Reading the interface of a minibinder for a Cse2 protein

The starting design was a helical minibinder of 65 residues, modelled against a CRISPR-associated protein of the Cse2 family from Alphaproteobacteria. It lay across a mostly helical surface, with its second helix supplying most of the contacts. None of these binders was made or tested, so every structure and binding effect described here is a prediction.

Target sequence: MPPEGERFDYKVAVGEIAAKMCRLGTGDLAQLRRMEVGGPGCSAFWHLASAGGVIDAAPITPWMRIIKIMAILTPKGERAKGIPLHDDRYRLGGVLCDGGDPGWKDATRPFVSETRLARFLSQPPDHHGEALERIARALANRRVIDRGLNCADIAALLLFPESKTSAQALATSYYRRLDSALRTDKT

Starting design: SAEAEAQRRLALAQMEELMRAAREAQRQGDLARRDRARAEFRYTLFLYIEHGFPPLTEEEFRAMS

In silico complex, binder last:
Amino acid sequence: MPPEGERFDYKVAVGEIAAKMCRLGTGDLAQLRRMEVGGPGCSAFWHLASAGGVIDAAPITPWMRIIKIMAILTPKGERAKGIPLHDDRYRLGGVLCDGGDPGWKDATRPFVSETRLARFLSQPPDHHGEALERIARALANRRVIDRGLNCADIAALLLFPESKTSAQALATSYYRRLDSALRTDKT
Amino acid sequence: SAEAEAQRRLALAQMEELMRAAREAQRQGDLARRDRARAEFRYTLFLYIEHGFPPLTEEEFRAMS
């Protein structure tokens, strides 16, 4: 079957970028984490963007934010852990709820509060990137629980900022995770 | 626009009040009231995602100014 190599698929691009990002040295990773969105980027950014096929597919500024956020979320010492950055099993909304902690179960204290979720979703679309970056920095500082997350959910929010589908998916996965904790707490 | 921003702020303030009420109900041991407030918060959030913020009447808009 011929490949679909000429068709852009942002989910595939995210997976490829995440895999290559996990192999970056600490210097390149640090440059990604501090690059100014809307500025010239850095060598590592342009290599990742090329590898993901994103340079010609969409405005580059959202991808600068996506890649910066992914770099912030990439764990230090990755060679010692082997934990993938991108893991499609852990939807972003669920991770906002449990903080990526498999042992989290206190539904009165989600990692991102229900009010903070509502504030994020109610912000104008051009503020979503900065807001999500702040959440990512908070996630990066969480307890040492080494799980990836669905980085395609990050990309969807920033590539399609007016999408009701992306916002609803985020809120749905958040509350699905919260409801799960409520059921477990009753045992 | 300024009107849309004002509607967004009002909706968020209403949702924050619901969560404040839920926490107060929990402190008082009124778990039924807590659960109702949390359910209304969740319903309101999904409503705003689906339909955007409710349009303000002219009276409500003037009252925010």

On the binder's second helix, F41 rested against target E114, L45 against A118, F46 against A171, T172 and Y175, and I49 against A167 and Q168. Binder R38 and R42 formed salt bridges with target E114 and D179, and the backbone of E50 hydrogen-bonded to target K164. From the first helix, binder E16 paired with target R119, while M19 leaned on target E114. Each step mutated the binder and was compared with the parent sequence, meaning the best design up to that point.

The first step was Q28E/A39R, in the first and second helices, where neither original residue kept a steady contact with the target. The pair was favored by the calculation and became the parent sequence. The new side chains made no lasting contact either, although binder Y48 now packed against target S122. Any benefit was probably indirect, and it cannot be assigned to either mutation alone.

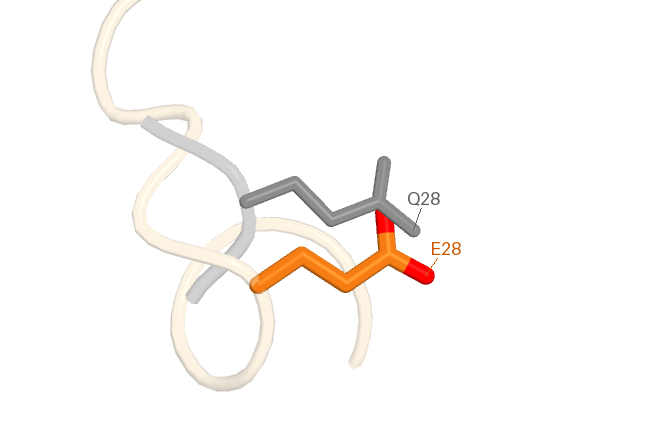
Q28E, with no target residue near enough to draw; in the close-ups, old side chains are gray, new ones orange and target residues blue. Dashes in these pictures mark polar contacts in a single prediction; the discussion ignores those that don't recur across predictions.

M15Q replaced a first-helix methionine that only grazed target A118. Predicted affinity was lower. The glutamine also just brushed A118, and new packing of binder L12 on target R119 and binder L45 on target L121 did not compensate. A polar amide may be a poor neighbor for alanine's methyl group.

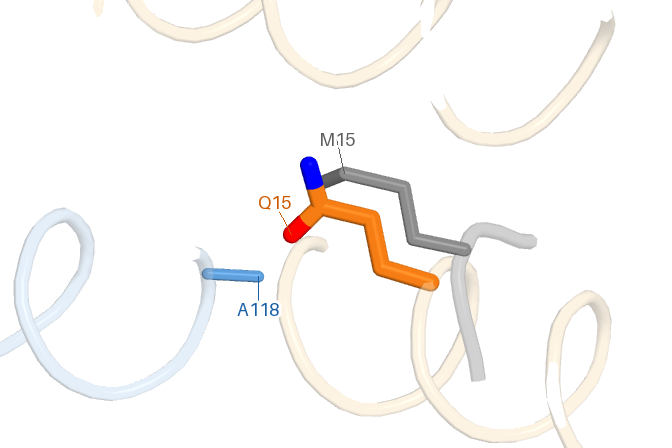
M15Q beside target A118.

R8M/A11F changed two early positions in the first helix, both without a regular partner on the target. This variant came out far behind in the prediction, with no reliable placement on the target. The contacts offer no explanation.

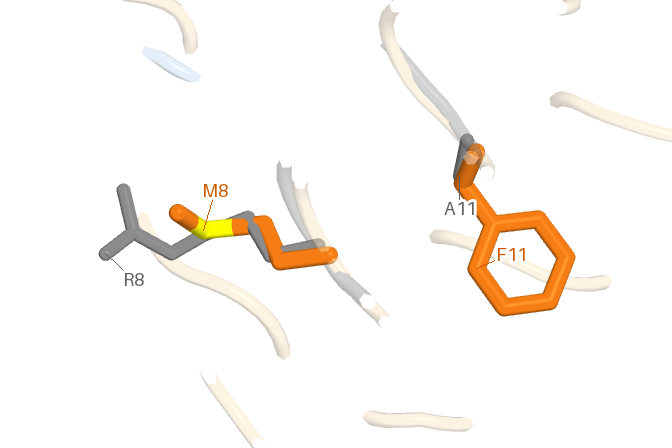
R8M/A11F overlaid on the parent's pose, with no target residue near enough to draw.

In R23S/R38D, the first-helix R23 had scarcely reached target T115, whereas R38 had held the salt bridge to target E114 and a hydrogen bond to the backbone of A107. The calculation strongly disfavored the pair and gave no dependable binding position. An aspartate facing E114 would plausibly turn attraction into repulsion, though R23S may have contributed too.

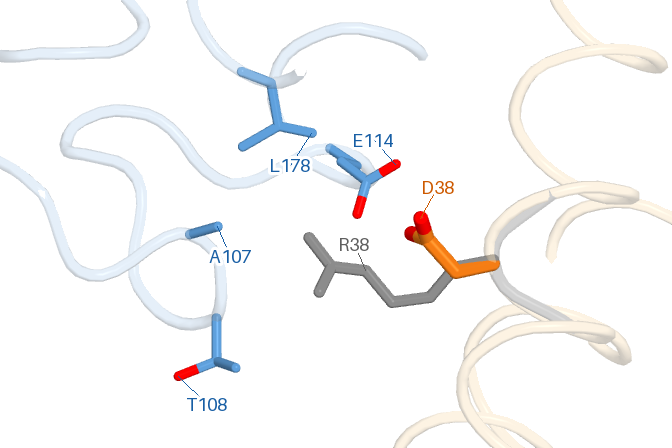
R38D overlaid on the parent's pose, near target A107, T108, E114 and L178.

L12V shortened a first-helix leucine that lay against target S122. The variant was expected to be a much weaker binder, and its position on the target became uncertain. Valine has less reach and, being branched close to the backbone, is less at home in a helix; either could have mattered.

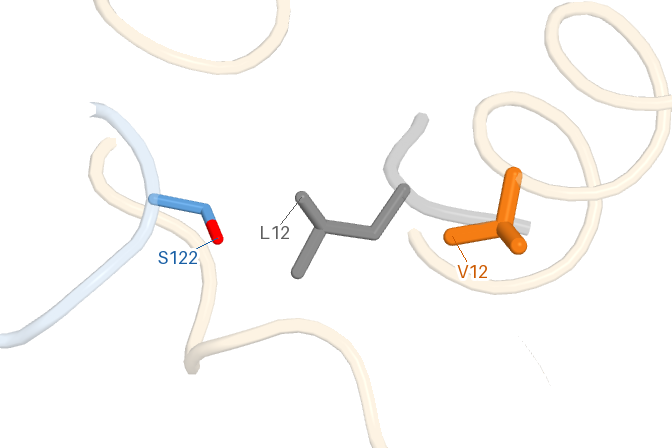
L12V beside target S122.

A22Y put an aromatic ring in the first helix, where the alanine had no persistent target contact. It was expected to hurt badly, and no convincing complex emerged. There may have been too little room for tyrosine near the target's A107 and T108.

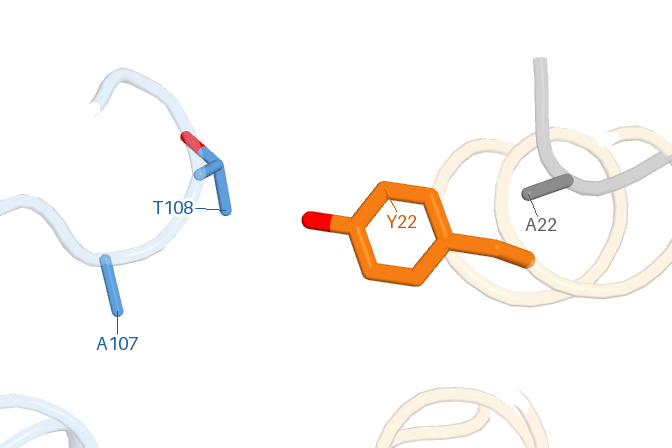
A22Y near target A107 and T108.

F41Y added a hydroxyl to the second-helix ring that sat against target E114 and A118 in the parent sequence. Predicted affinity was far lower, and the binder could not be placed with confidence. A hydroxyl in a snug site needs both space and a hydrogen-bond partner, and it may have lacked one or the other.

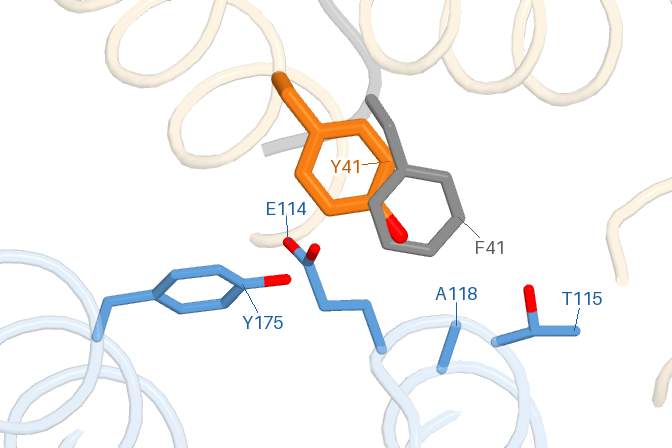
F41Y among target E114, T115, A118 and Y175.

E50Q removed the charge from a second-helix residue whose backbone bonded to target K164. The mutant came out behind in the prediction. Glutamine kept that bond and even added one to target Q168, so the contacts alone do not account for the result. Perhaps the negative charge near the lysine was worth more than the added hydrogen bond.

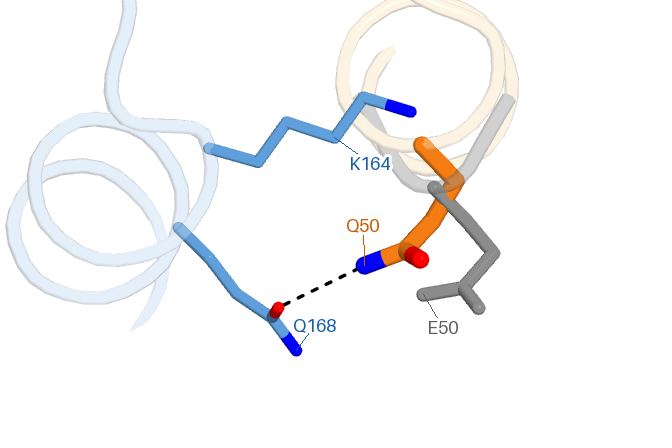
E50Q with target K164 and Q168.

M19D exchanged the first-helix methionine resting on target E114 for a short acidic residue. This design was expected to be a stronger binder, and it was carried forward as the parent sequence along with Q28E/A39R. D19 hydrogen-bonded to target T115 and binder M15 settled onto target A118, while binder R38 lost its bond to the A107 backbone. A carboxylate is a strong hydrogen-bond acceptor and may have suited the threonine especially well.

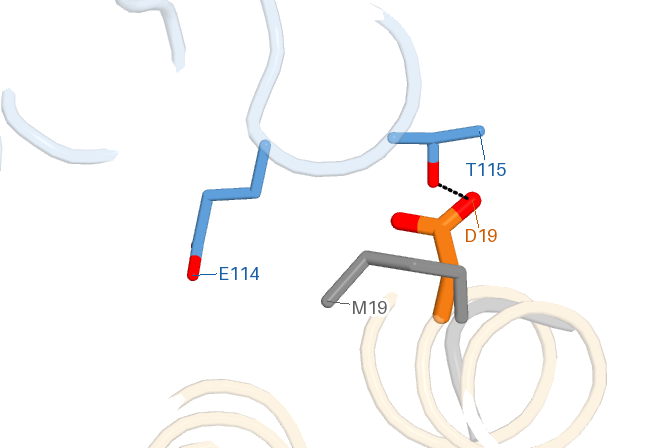
M19D with target E114 and T115.

R8M/E58Q combined mutations at opposite ends of the binder. R8 had no steady partner, while E58, in the third helix, hydrogen-bonded to target H127 and sat close to the like-charged D126. The combination was heavily disfavored by the calculation. The binder shifted, M8 came to rest on target S122, and Q58 kept no stable contact. Losing the H127 bond may have outweighed any relief from repulsion, but the two mutations were not separated.

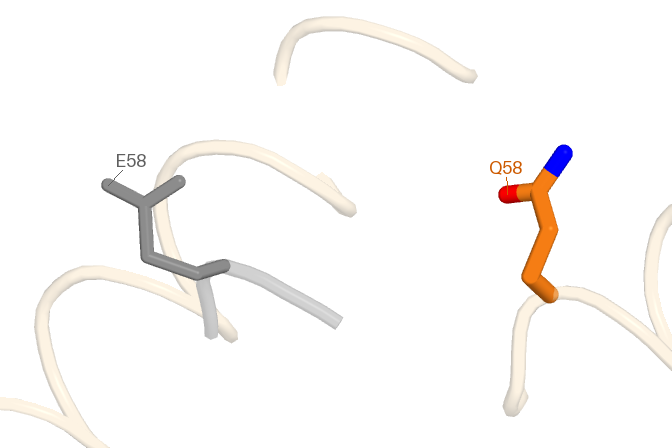
E58Q with the old binder overlaid on the new pose and no target residue near enough to draw.

A11F/L12V altered neighbors in the first helix: an alanine without a steady contact and the leucine on target S122. A far weaker binder was predicted, with no trustworthy pose. Shortening the leucine and adding bulk beside it could each have disturbed the way this helix sat.

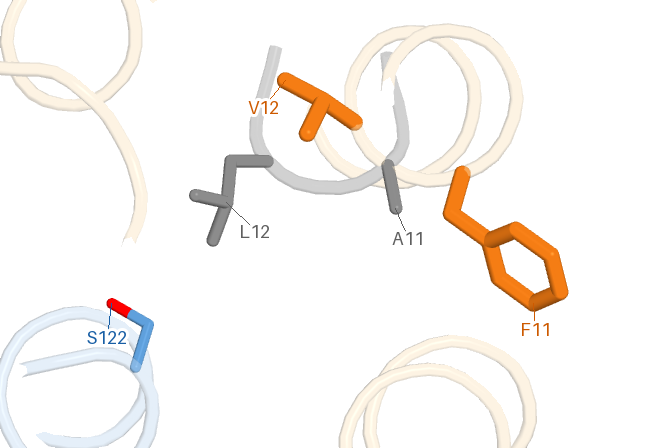
A11F/L12V near target S122.

A11F/M15Q paired the same alanine mutation with replacement of M15, which by now packed against target A118. In the prediction it fell well behind the parent sequence and found no clear position. Every variant containing F11 fared very poorly, which casts suspicion on that residue, although it was never tried alone.

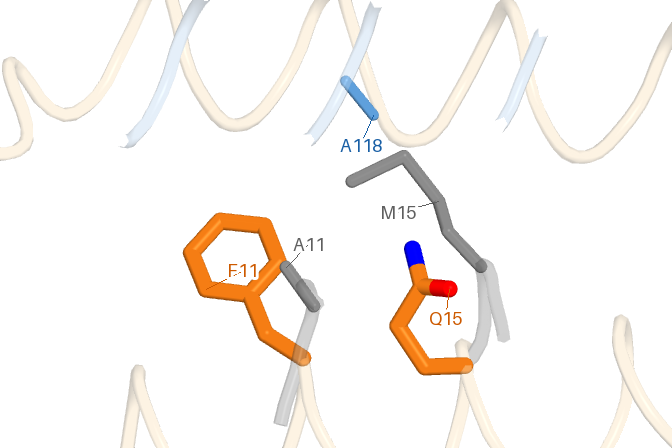
A11F/M15Q overlaid on the parent's pose, near target A118.

L12V was then tried alone in the parent sequence containing D19, where the leucine still met target S122. The mutation was expected to hurt. This time the binder could be placed, but valine made no steady contact. Binder F41 lost its packing on target T115, while binder L45 and M64 picked up target L121 and R119. This supports the idea that position 12 needs leucine's reach. The loss was also milder than with A11F/L12V, suggesting that F11 had done harm of its own.

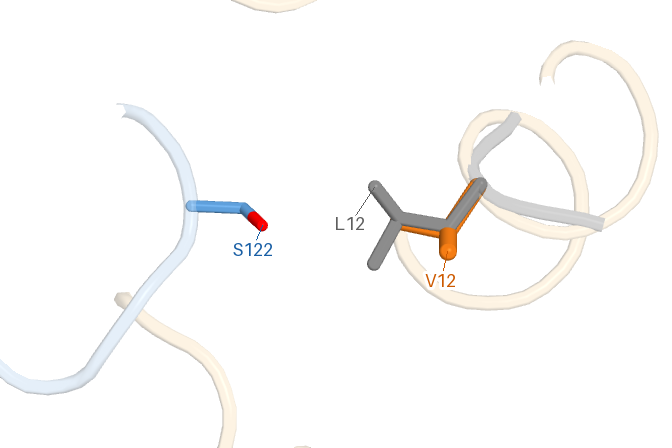
L12V and target S122.

D19S/R42I replaced the aspartate bonded to target T115 and the second-helix arginine that lay on target Y175 and paired with D179. Predicted affinity dropped sharply, leaving no credible arrangement of the complex. Isoleucine cannot form a salt bridge and serine lacks aspartate's charge, so either change could have been responsible.

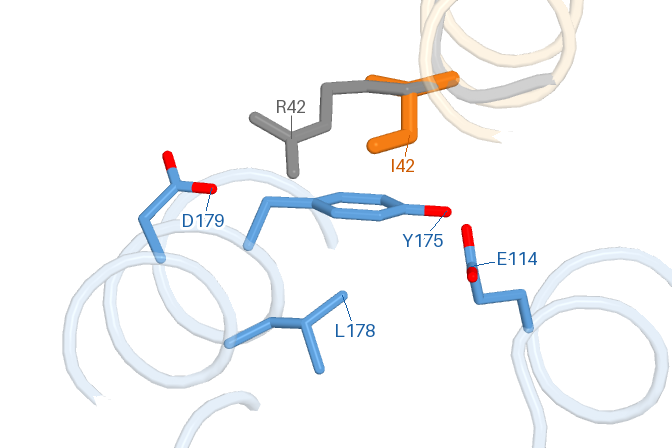
R42I overlaid on the parent's pose, near target E114, Y175, L178 and D179.

E58P substituted proline for the third-helix glutamate that bonded to target H127 near D126. The calculation disfavored it. Proline, like glutamine before it, held no regular contact with the target. The H127 bond therefore seems worth keeping despite the nearby negative charge, though proline may also have affected the backbone.

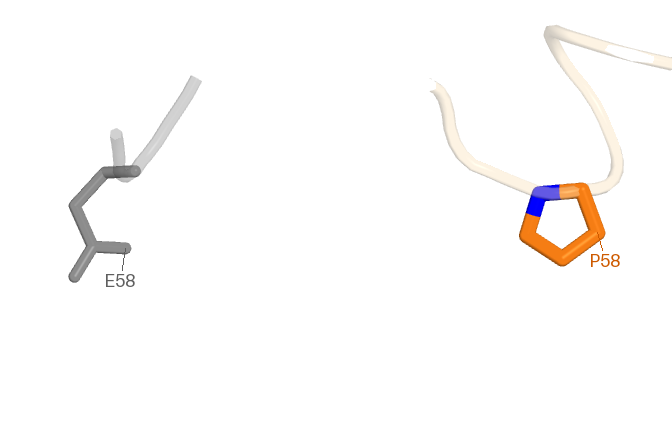
E58P with the old binder overlaid on the new pose and no target residue near enough to draw.

F46W enlarged the second-helix ring nestled against target A171, T172 and Y175. The variant was expected to bind much more weakly. Tryptophan packed against target Q168 instead of phenylalanine's partners, suggesting that the larger ring did not fit the original site.

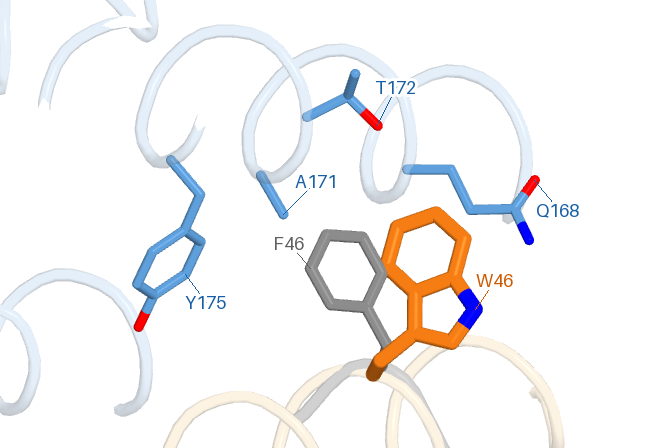
F46W with target Q168, A171, T172 and Y175.

D19N swapped the aspartate bonded to target T115 for its neutral amide counterpart. It came out a long way behind in the prediction, and the binding position was unresolved. Asparagine is similar in size and can also form hydrogen bonds, so the advantage of D19 probably depended on the carboxylate itself rather than on polarity in general.

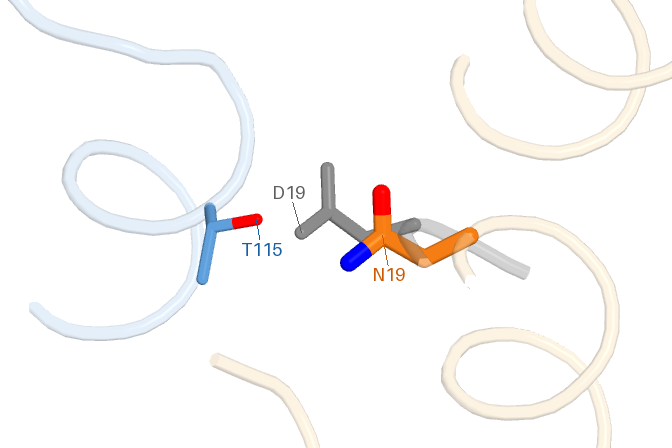
D19N beside target T115.

The best design overall carried M19D/Q28E/A39R. It was predicted to be a much stronger binder than the starting design, with a confidently modelled interface.

Final design: SAEAEAQRRLALAQMEELDRAAREAQREGDLARRDRARREFRYTLFLYIEHGFPPLTEEEFRAMS

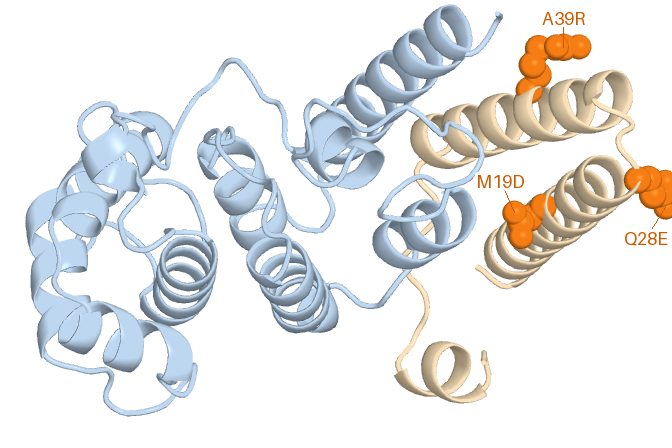
The final complex, with the target in pale blue, the binder in pale orange and the side chains that differ from the start as orange spheres.

For this target, the predictions favor a closely fitted nonpolar center on the binder's second helix: F41 on target E114 and T115, L45 on L117 and A118, F46 on A171, T172 and Y175, and I49 on L121, A167 and Q168. Both tested rings did best as phenylalanine. On the first helix, leucine at 12 and methionine at 15 were preferred against target S122 and A118. Binder Y48, P55, L56 and F61 extended the modelled interface over target S122 to H127, though they, like L45 and I49, were never varied.

Around that center, the predictions favor aspartate at binder position 19 for target T115, and glutamates at 50 and 58 for K164 and H127. The salt bridges from binder E16, R38 and R42 to target R119, E114 and D179 persisted, although none was tested in isolation. E28 and R39 were favored as a pair without steady target contacts. The calculations argue against enlarging the rings at 41 and 46, shortening L12, neutralizing the acids at 19, 50 or 58, and adding bulky aromatics at 22 or, probably, 11.